User: The target is a T9SS type A sorting domain-containing protein from Flavobacterium: MNRTQVNTNFYTIYPNPSNNIVNIDLKDQENQPEKRATITGELFDMMGQSKSKVEISNNKATFSVRGLNKGIYVLKIHINDKVESHQIAVE

The starting binder is a nanobody, numbered sequentially along its chain: QVQLQESGGGLVQAGGSLRLSCAASGNTFSRNLMGWYRQAPGKEREFVAAISSGGRTNYADSVKGRFTISRDNAKNTVYLQMNSLKPEDTAVYYCASGFPDYWGQGTQVTVSS

The two are predicted to dock like this:
Amino acid sequence: MNRTQVNTNFYTIYPNPSNNIVNIDLKDQENQPEKRATITGELFDMMGQSKSKVEISNNKATFSVRGLNKGIYVLKIHINDKVESHQIAVE
Amino acid sequence: QVQLQESGGGLVQAGGSLRLSCAASGNTFSRNLMGWYRQAPGKEREFVAAISSGGRTNYADSVKGRFTISRDNAKNTVYLQMNSLKPEDTAVYYCASGFPDYWGQGTQVTVSS
């Protein structure tokens, strides 16, 4: 019986911090989400406001943080009904 | 599962100081974004301060320069030092973990004029 609290991330996010472009890329080629999964990323500020939204295709995506206020953001990556979260610094 | 317990709230005169603490239990505290939010009567919950797992901080404009968030990963505890308190800072203060995925029960801060 597996633990329900394991938080395993599929993606790496770089650069972090960023002042321009952020990349979403597969961390490990041998550990991938399902091929048919719908995968989206959404960036939220500390107030819970959505600042960017992107479709992740072929385990890759990019988005811009240009013009966002300096601070901490959270990128949520939805993989069907699962969510992985990343702390993104914008400077 | 993360459980969060706030402490350190109370009644203080304007211009005074308080230090809030949030003790976390659970197995991933050091990797979590930690934060403080507050809710005044009749208002929506608002962001106050956050500290990343790497120690970067972020503050709401209304508290910048007066409040300081810090964390002690060895004690699984996050702190909010509140200086130069104003009546407008009166609220229930909530500790939060993740985005935020987990919330404490809150501690009342009341700033009298």

Reply: All structures and binding effects here are predictions, which only experiments could confirm.

User: What do the binder mutations Ile51Glu, Thr57Trp and Asn58His do in the first round?

Reply: Predicted binding is greatly reduced, so the starting design remains the parent. In CDR2, Asn58 rests against target Gly71 and Ile72 and hydrogen-bonds to the latter's backbone, while binder Ile51 and Thr57 only graze Ile72. The variant has no reliable pose, so losing that bond is just one possible cause.

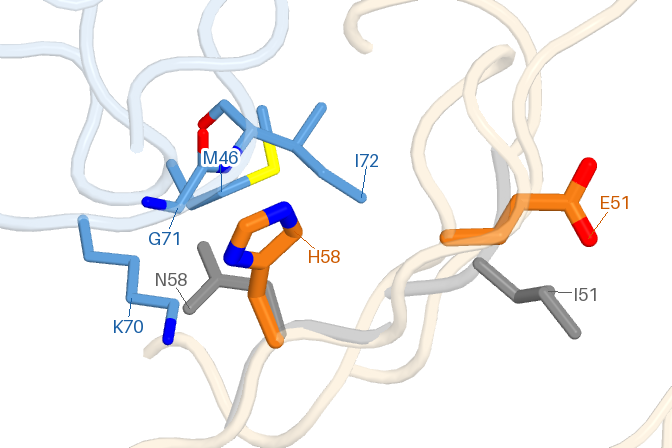
Asn58His and Ile51Glu are overlaid on the parent's pose near target Gly71 and Ile72, with old side chains gray, new ones orange and target residues blue. Each close-up shows one of several predicted models, with close polar atoms joined by dashes; the text goes by what most predictions agree on, which may be fewer bonds.

User: What about Leu33Tyr, Arg56Asn and Thr57Asp?

Reply: They are expected to hurt badly and are dropped. Leu33 in CDR1 sits against target Met46, Ile72 and Gln87, and binder Arg56 against target Pro17 and Ala89. Tyrosine may be too large for leucine's place, though the new contacts cannot be assigned.

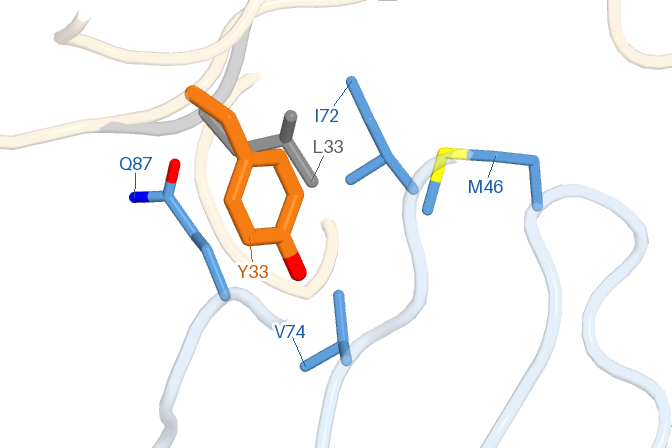
Leu33Tyr is overlaid on the parent's pose among target Met46, Ile72, Val74 and Gln87.

User: How do Ala50Phe, Ser53Gln and Phe99Met fare?

Reply: The modelled interaction gets much weaker, and the parent stays. Its Phe99, in CDR3, lies on target Phe44, Val74 and Lys76. In CDR2, Ser53 makes a backbone hydrogen bond to target Gln87, and Ala50 brushes target Met46 and Ile72. Enlarging both might crowd the interface, but the variant's placement is uncertain.

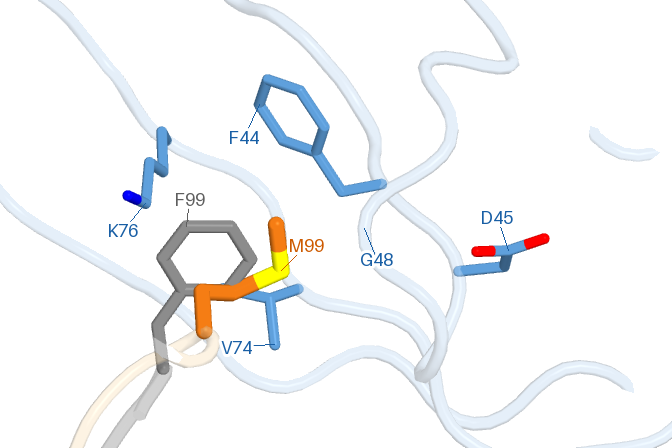
Phe99Met is shown with target Phe44, Val74 and Lys76.

User: And Ile51Pro with Tyr102Phe?

Reply: The pair is predicted to be very harmful and is discarded. Neither original residue has much contact with the target, and no dependable pose emerges to explain the loss. Proline lacks a backbone NH and could distort the strand entering CDR2.

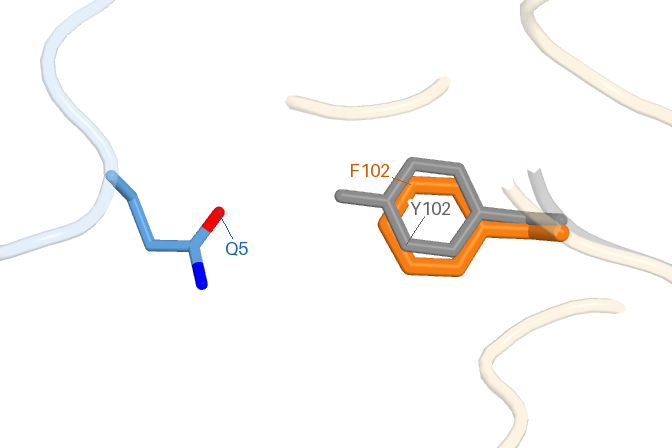
Tyr102Phe is overlaid on the parent's pose near target Gln5.

User: What happens with Ser53Phe and Arg56Lys?

Reply: Predicted binding is reduced, so neither is kept. Phenylalanine adds bulk where serine bonds to target Gln87. Lysine preserves arginine's charge but may fit differently against target Pro17 and Ala89. Without a trustworthy pose, both explanations are tentative.

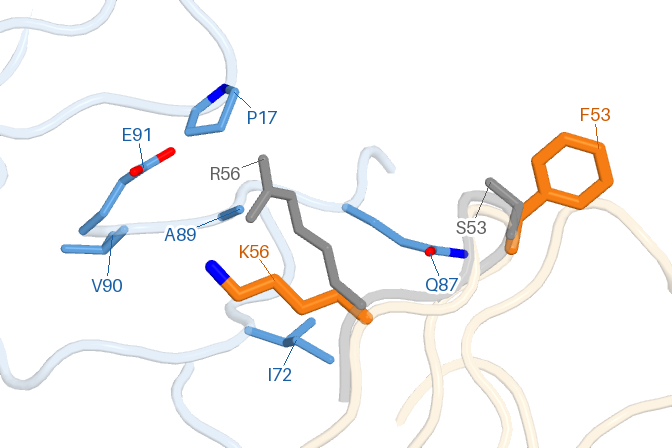
Arg56Lys and Ser53Phe appear with target Pro17, Gln87, Ala89 and Glu91.

User: What do Gly54Asp and Gly98Asn do?

Reply: The modelled interaction gets stronger, and this variant becomes the parent. Binder position 54 has no lasting target contact before or after. In CDR3, Asn98 gains a glancing contact with target Lys76, while neighboring Phe99 leaves target Val74 and Lys76. These contacts do not explain the gain, though replacing glycines might steady the loops.

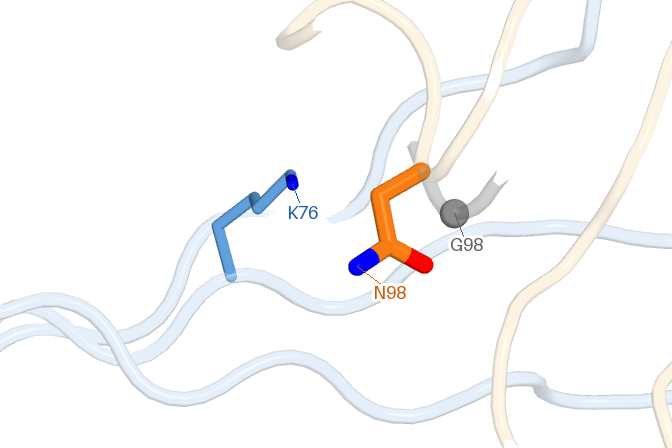
Gly98Asn is shown beside target Lys76.

User: How about Arg56Val and Phe99Leu?

Reply: They are predicted to destabilize the complex greatly and are not adopted. Val56 touches target Ile72, giving up the contact with target Pro17 and salt bridge to Glu91 that arginine has in this parent. Leu99 trades target Met47 and Gly48 for Met46 and Val74. The pose shifts, and binder Asn58 loses its packing and hydrogen bond with target Ile72. The lost polar contacts may outweigh the new packing.

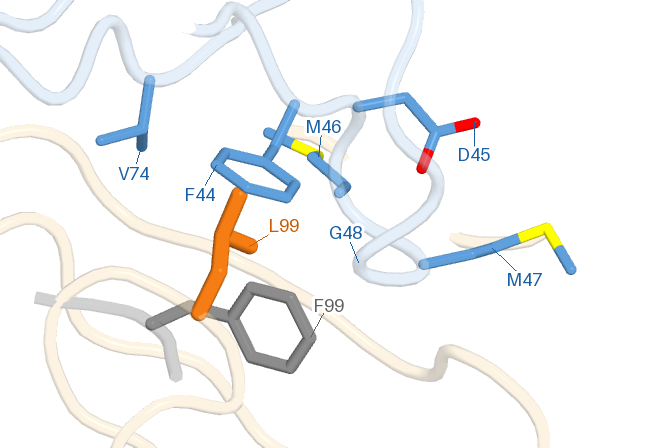
Phe99Leu appears with target Met46, Met47, Gly48 and Val74.

User: What comes of Leu33Tyr, Pro100Leu and Asp101Thr?

Reply: Predicted binding falls sharply, leaving the parent in place. In CDR3, Pro100 skims target Lys76 and Asp101 forms a salt bridge with it, which neutral threonine cannot do. Crowding by Tyr33 could also contribute, but the variant has no clear binding mode.

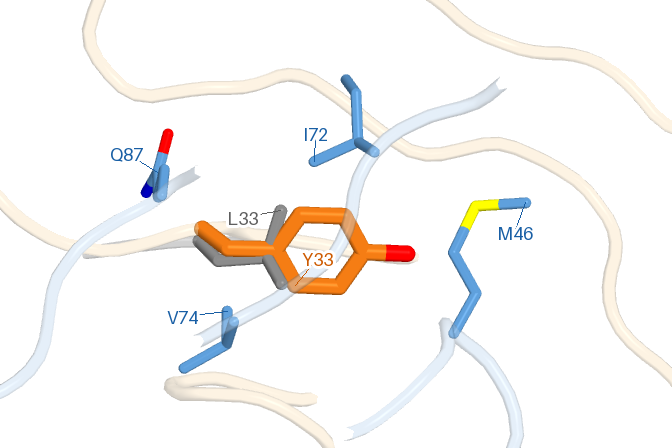
Leu33Tyr is shown among target Met46, Ile72, Val74 and Gln87.

User: And a round with Asn58Lys, Phe99Leu and Pro100Gly?

Reply: Predicted binding is greatly improved, and all three enter the parent. In a shifted pose, Leu99 nestles against target Phe44, Met46, Gly48 and Val74 and makes a backbone hydrogen bond to Lys76. Binder Lys58 leaves target Ile72 for Met46 and Met47, while binder Ser52 and Arg56 pick up Ile72. Binder Leu33 moves from target Ile72 and Gln87 to Val74, and binder Arg31 loses its bond to Gln87.

Gly100, like proline, hardly meets target Lys76, but its flexibility may help seat the leucine. Since Phe99Leu fares poorly alongside Arg56Val, its value probably depends on the accompanying changes.

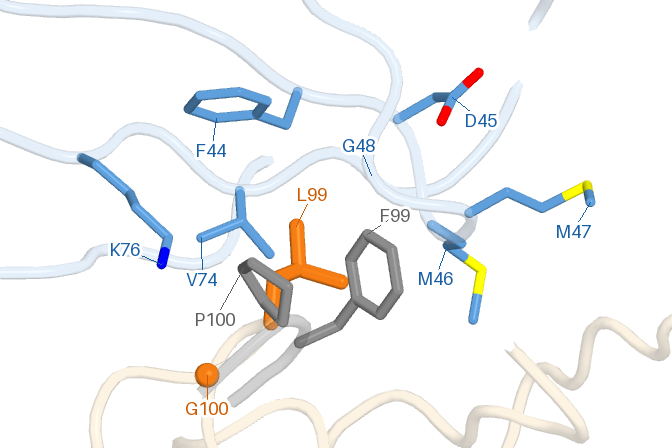
Phe99Leu and Pro100Gly appear with target Phe44, Met46, Val74 and Lys76.

User: What is the effect of Arg31Gln and Asp101Ser?

Reply: They are expected to hurt, so the parent stands. Binder position 31 only brushes target Gln87 either way. Ser101 keeps the hydrogen bond to target Ser85 but loses the salt bridge to Lys76. New bonds, from binder Leu33 to target Gln87 and binder Asn98 to target Ser85, apparently fail to compensate.

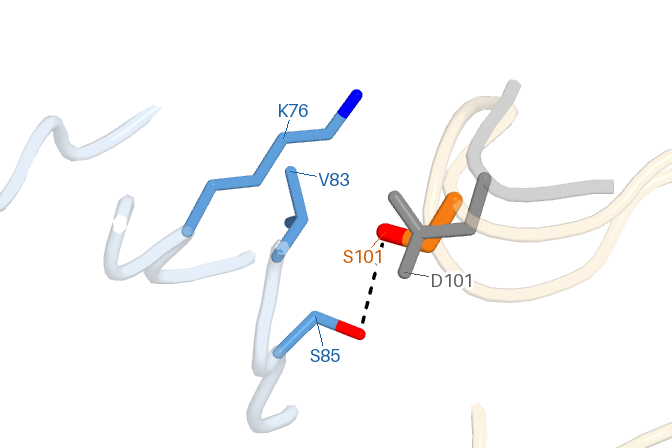
Asp101Ser is shown with target Lys76, Val83 and Ser85.

User: How do Thr28Arg, Ser52Pro and Ser53Ala turn out?

Reply: The modelled interaction gets far weaker, and they are set aside. Arg28 gains only faint contact with target Asn7 and Asn9, and Pro52 adds target Met46 to serine's contact with Ile72. Ala53 loses serine's hydrogen bonding to target Gln87, although binder Arg31 regains its own. The missing hydroxyl or proline's constraint on CDR2 could be responsible.

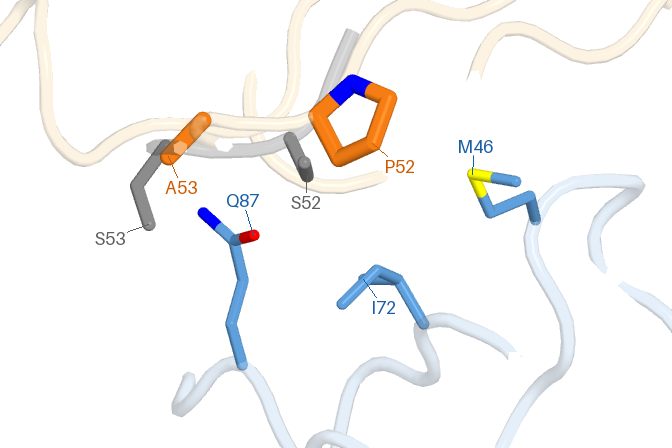
Ser52Pro and Ser53Ala appear with target Met46, Ile72 and Gln87.

User: What about Ser52His, Leu99Ile and Asp101Ala?

Reply: This set is predicted to be very harmful and is rejected. No convincing pose results, but alanine cannot reproduce aspartate's bonds to target Lys76 and Ser85. Histidine also adds bulk near target Ile72, and isoleucine reshapes the side chain facing target Val74.

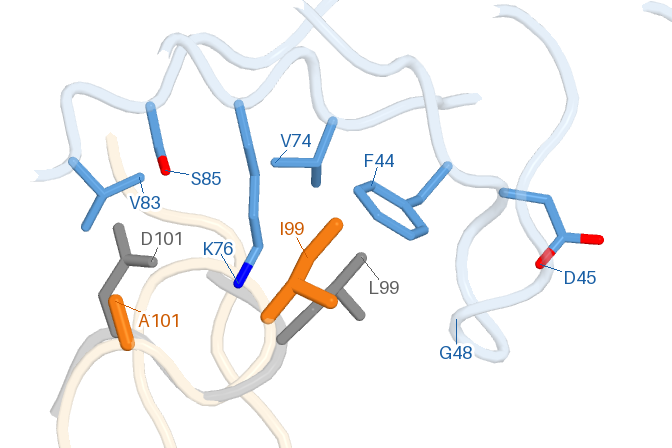
Leu99Ile and Asp101Ala are overlaid on the parent's pose near target Val74, Lys76 and Ser85.

User: What if Leu99Ile comes with Ser53Ala and Gly100Ser?

Reply: Predicted binding is much reduced, so none carries forward. Ile99 keeps leucine's packing partners but loses the backbone bond to target Lys76, which now bonds to binder Ser100. Ala53 retains only its backbone bond to target Gln87. This suggests that hydrogen-bond placement matters even when packing survives.

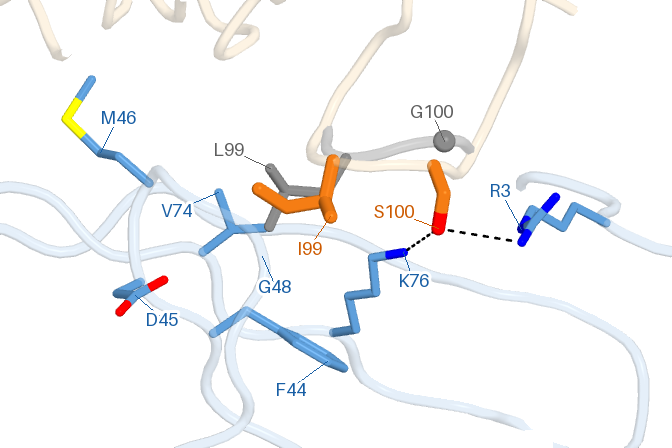
Leu99Ile and Gly100Ser are shown with target Phe44, Met46, Val74 and Lys76.

User: And Ser52Leu, Lys58Thr and Leu99Arg?

Reply: They are expected to hurt severely, and the parent is retained. Arginine brings positive charge to a largely nonpolar patch beside target Lys76. Leucine enlarges the side chain facing target Ile72, and threonine shortens the one reaching target Met46 and Met47. With the pose unresolved, any could contribute.

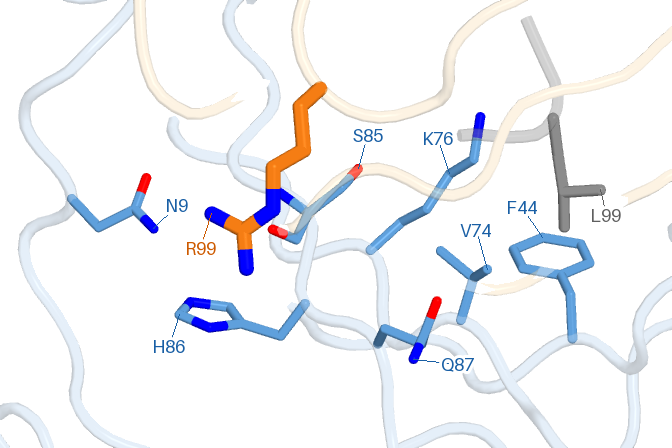
Leu99Arg is overlaid on the parent's pose near target Phe44, Val74 and Lys76.

User: How does Leu99Arg do with Asn32Leu and Leu33Tyr?

Reply: The combination is predicted to destabilize the complex greatly and is dropped. In the parent, Asn32 grazes target Gln87, while Leu33 and Leu99 share target Met46 and Val74. Larger, more polar replacements for those leucines may disrupt the cluster, though the variant cannot be placed reliably.

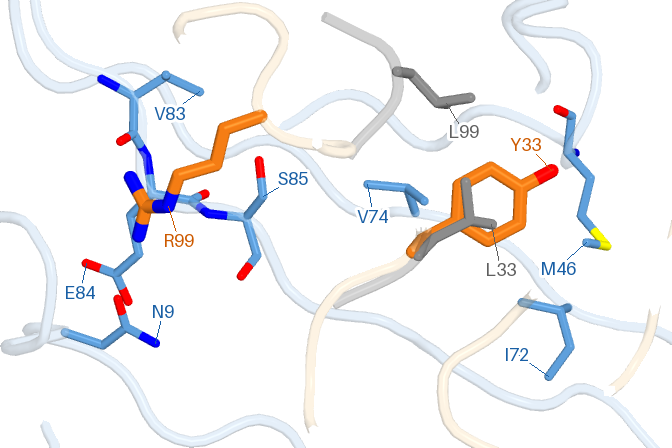
Leu99Arg and Leu33Tyr are overlaid on the parent's pose near target Met46, Ile72 and Val74.

User: What do Thr28Asn, Lys58Glu and Leu99Val do?

Reply: They are predicted to stabilize the complex, giving a new parent. Glu58 keeps target Met46, leaves Met47 and restores the hydrogen bond to the Ile72 backbone. The smaller Val99 gives up target Phe44 and Gly48 but retains Met46, Val74 and the backbone bond to Lys76. Asn28 gains light contact with target Gln5 and Asn7.

Elsewhere, binder Gln1 meets target Thr4, and binder Arg31 and Asn32 bond to target Gln87 and Gln5, respectively. These gains may outweigh binder Leu33 leaving target Val74 and binder Ser52 leaving target Ile72, but no single mutation can be credited.

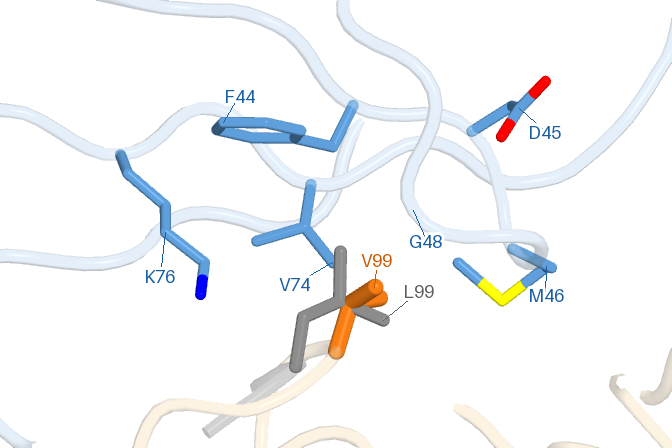
Leu99Val appears with target Phe44, Met46, Val74 and Lys76.

User: What about Arg31Val, Arg56Tyr and Gly100Ser?

Reply: The modelled interaction gets much weaker, so the parent stays. Val31 preserves the backbone bond to target Gln87. Tyr56 lies on target Gly71 and Ile72, losing Ala89 and the Glu91 salt bridge. Ser100 bonds to target Lys76 while binder Val99 loses its bond there, echoing the earlier Gly100Ser round and suggesting competition. Binder Asn32 also loses its bond to target Gln5, and binder Glu58 its packing against target Met46.

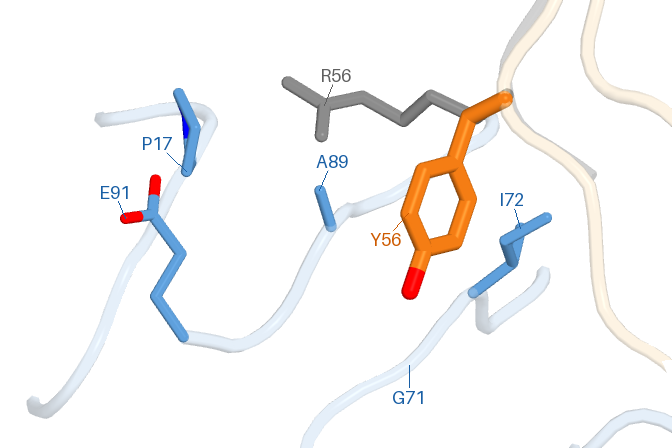
Arg56Tyr is shown with target Gly71, Ile72, Ala89 and Glu91.

User: Which design is best overall?

Reply: It carries Thr28Asn, Gly54Asp, Asn58Glu, Gly98Asn, Phe99Val and Pro100Gly, and its predicted binding is greatly improved over the start: QVQLQESGGGLVQAGGSLRLSCAASGNNFSRNLMGWYRQAPGKEREFVAAISSDGRTEYADSVKGRFTISRDNAKNTVYLQMNSLKPEDTAVYYCASNVGDYWGQGTQVTVSS

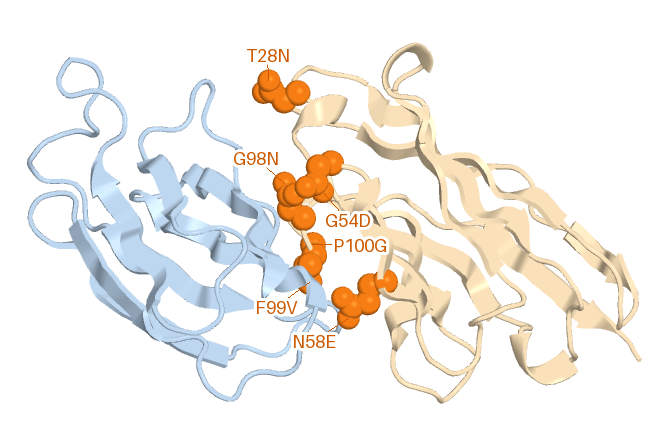
The final complex has the target pale blue, the binder pale orange and side chains differing from the start as orange spheres.

User: What does this target want from a binder?

Reply: The predictions favor nonpolar packing over target Met46, Met47, Ile72 and Val74, supplied by binder Leu33, Phe47, Ala50 and Val99. Valine or leucine suits position 99 alongside Gly100, with a backbone bond to target Lys76.

Around that patch, they favor salt bridges from binder Arg56 to target Glu91 and binder Asp101 to target Lys76, plus a small polar Ser53 facing target Gln87. Binder Tyr37 and Glu58 bond to the target backbone at Met46 and Ile72, although position 58 accommodates either charge. Binder Asn98 adds a backbone bond to target Lys76, while binder Gln1, Asn32 and Tyr102 engage the target's N-terminal loop.

The predictions disfavor removing either salt bridge, tyrosine at binder position 33, arginine or isoleucine at 99, serine at 100, and proline or added bulk across 50 to 53. Every round combines mutations, so these preferences for individual positions remain inferences.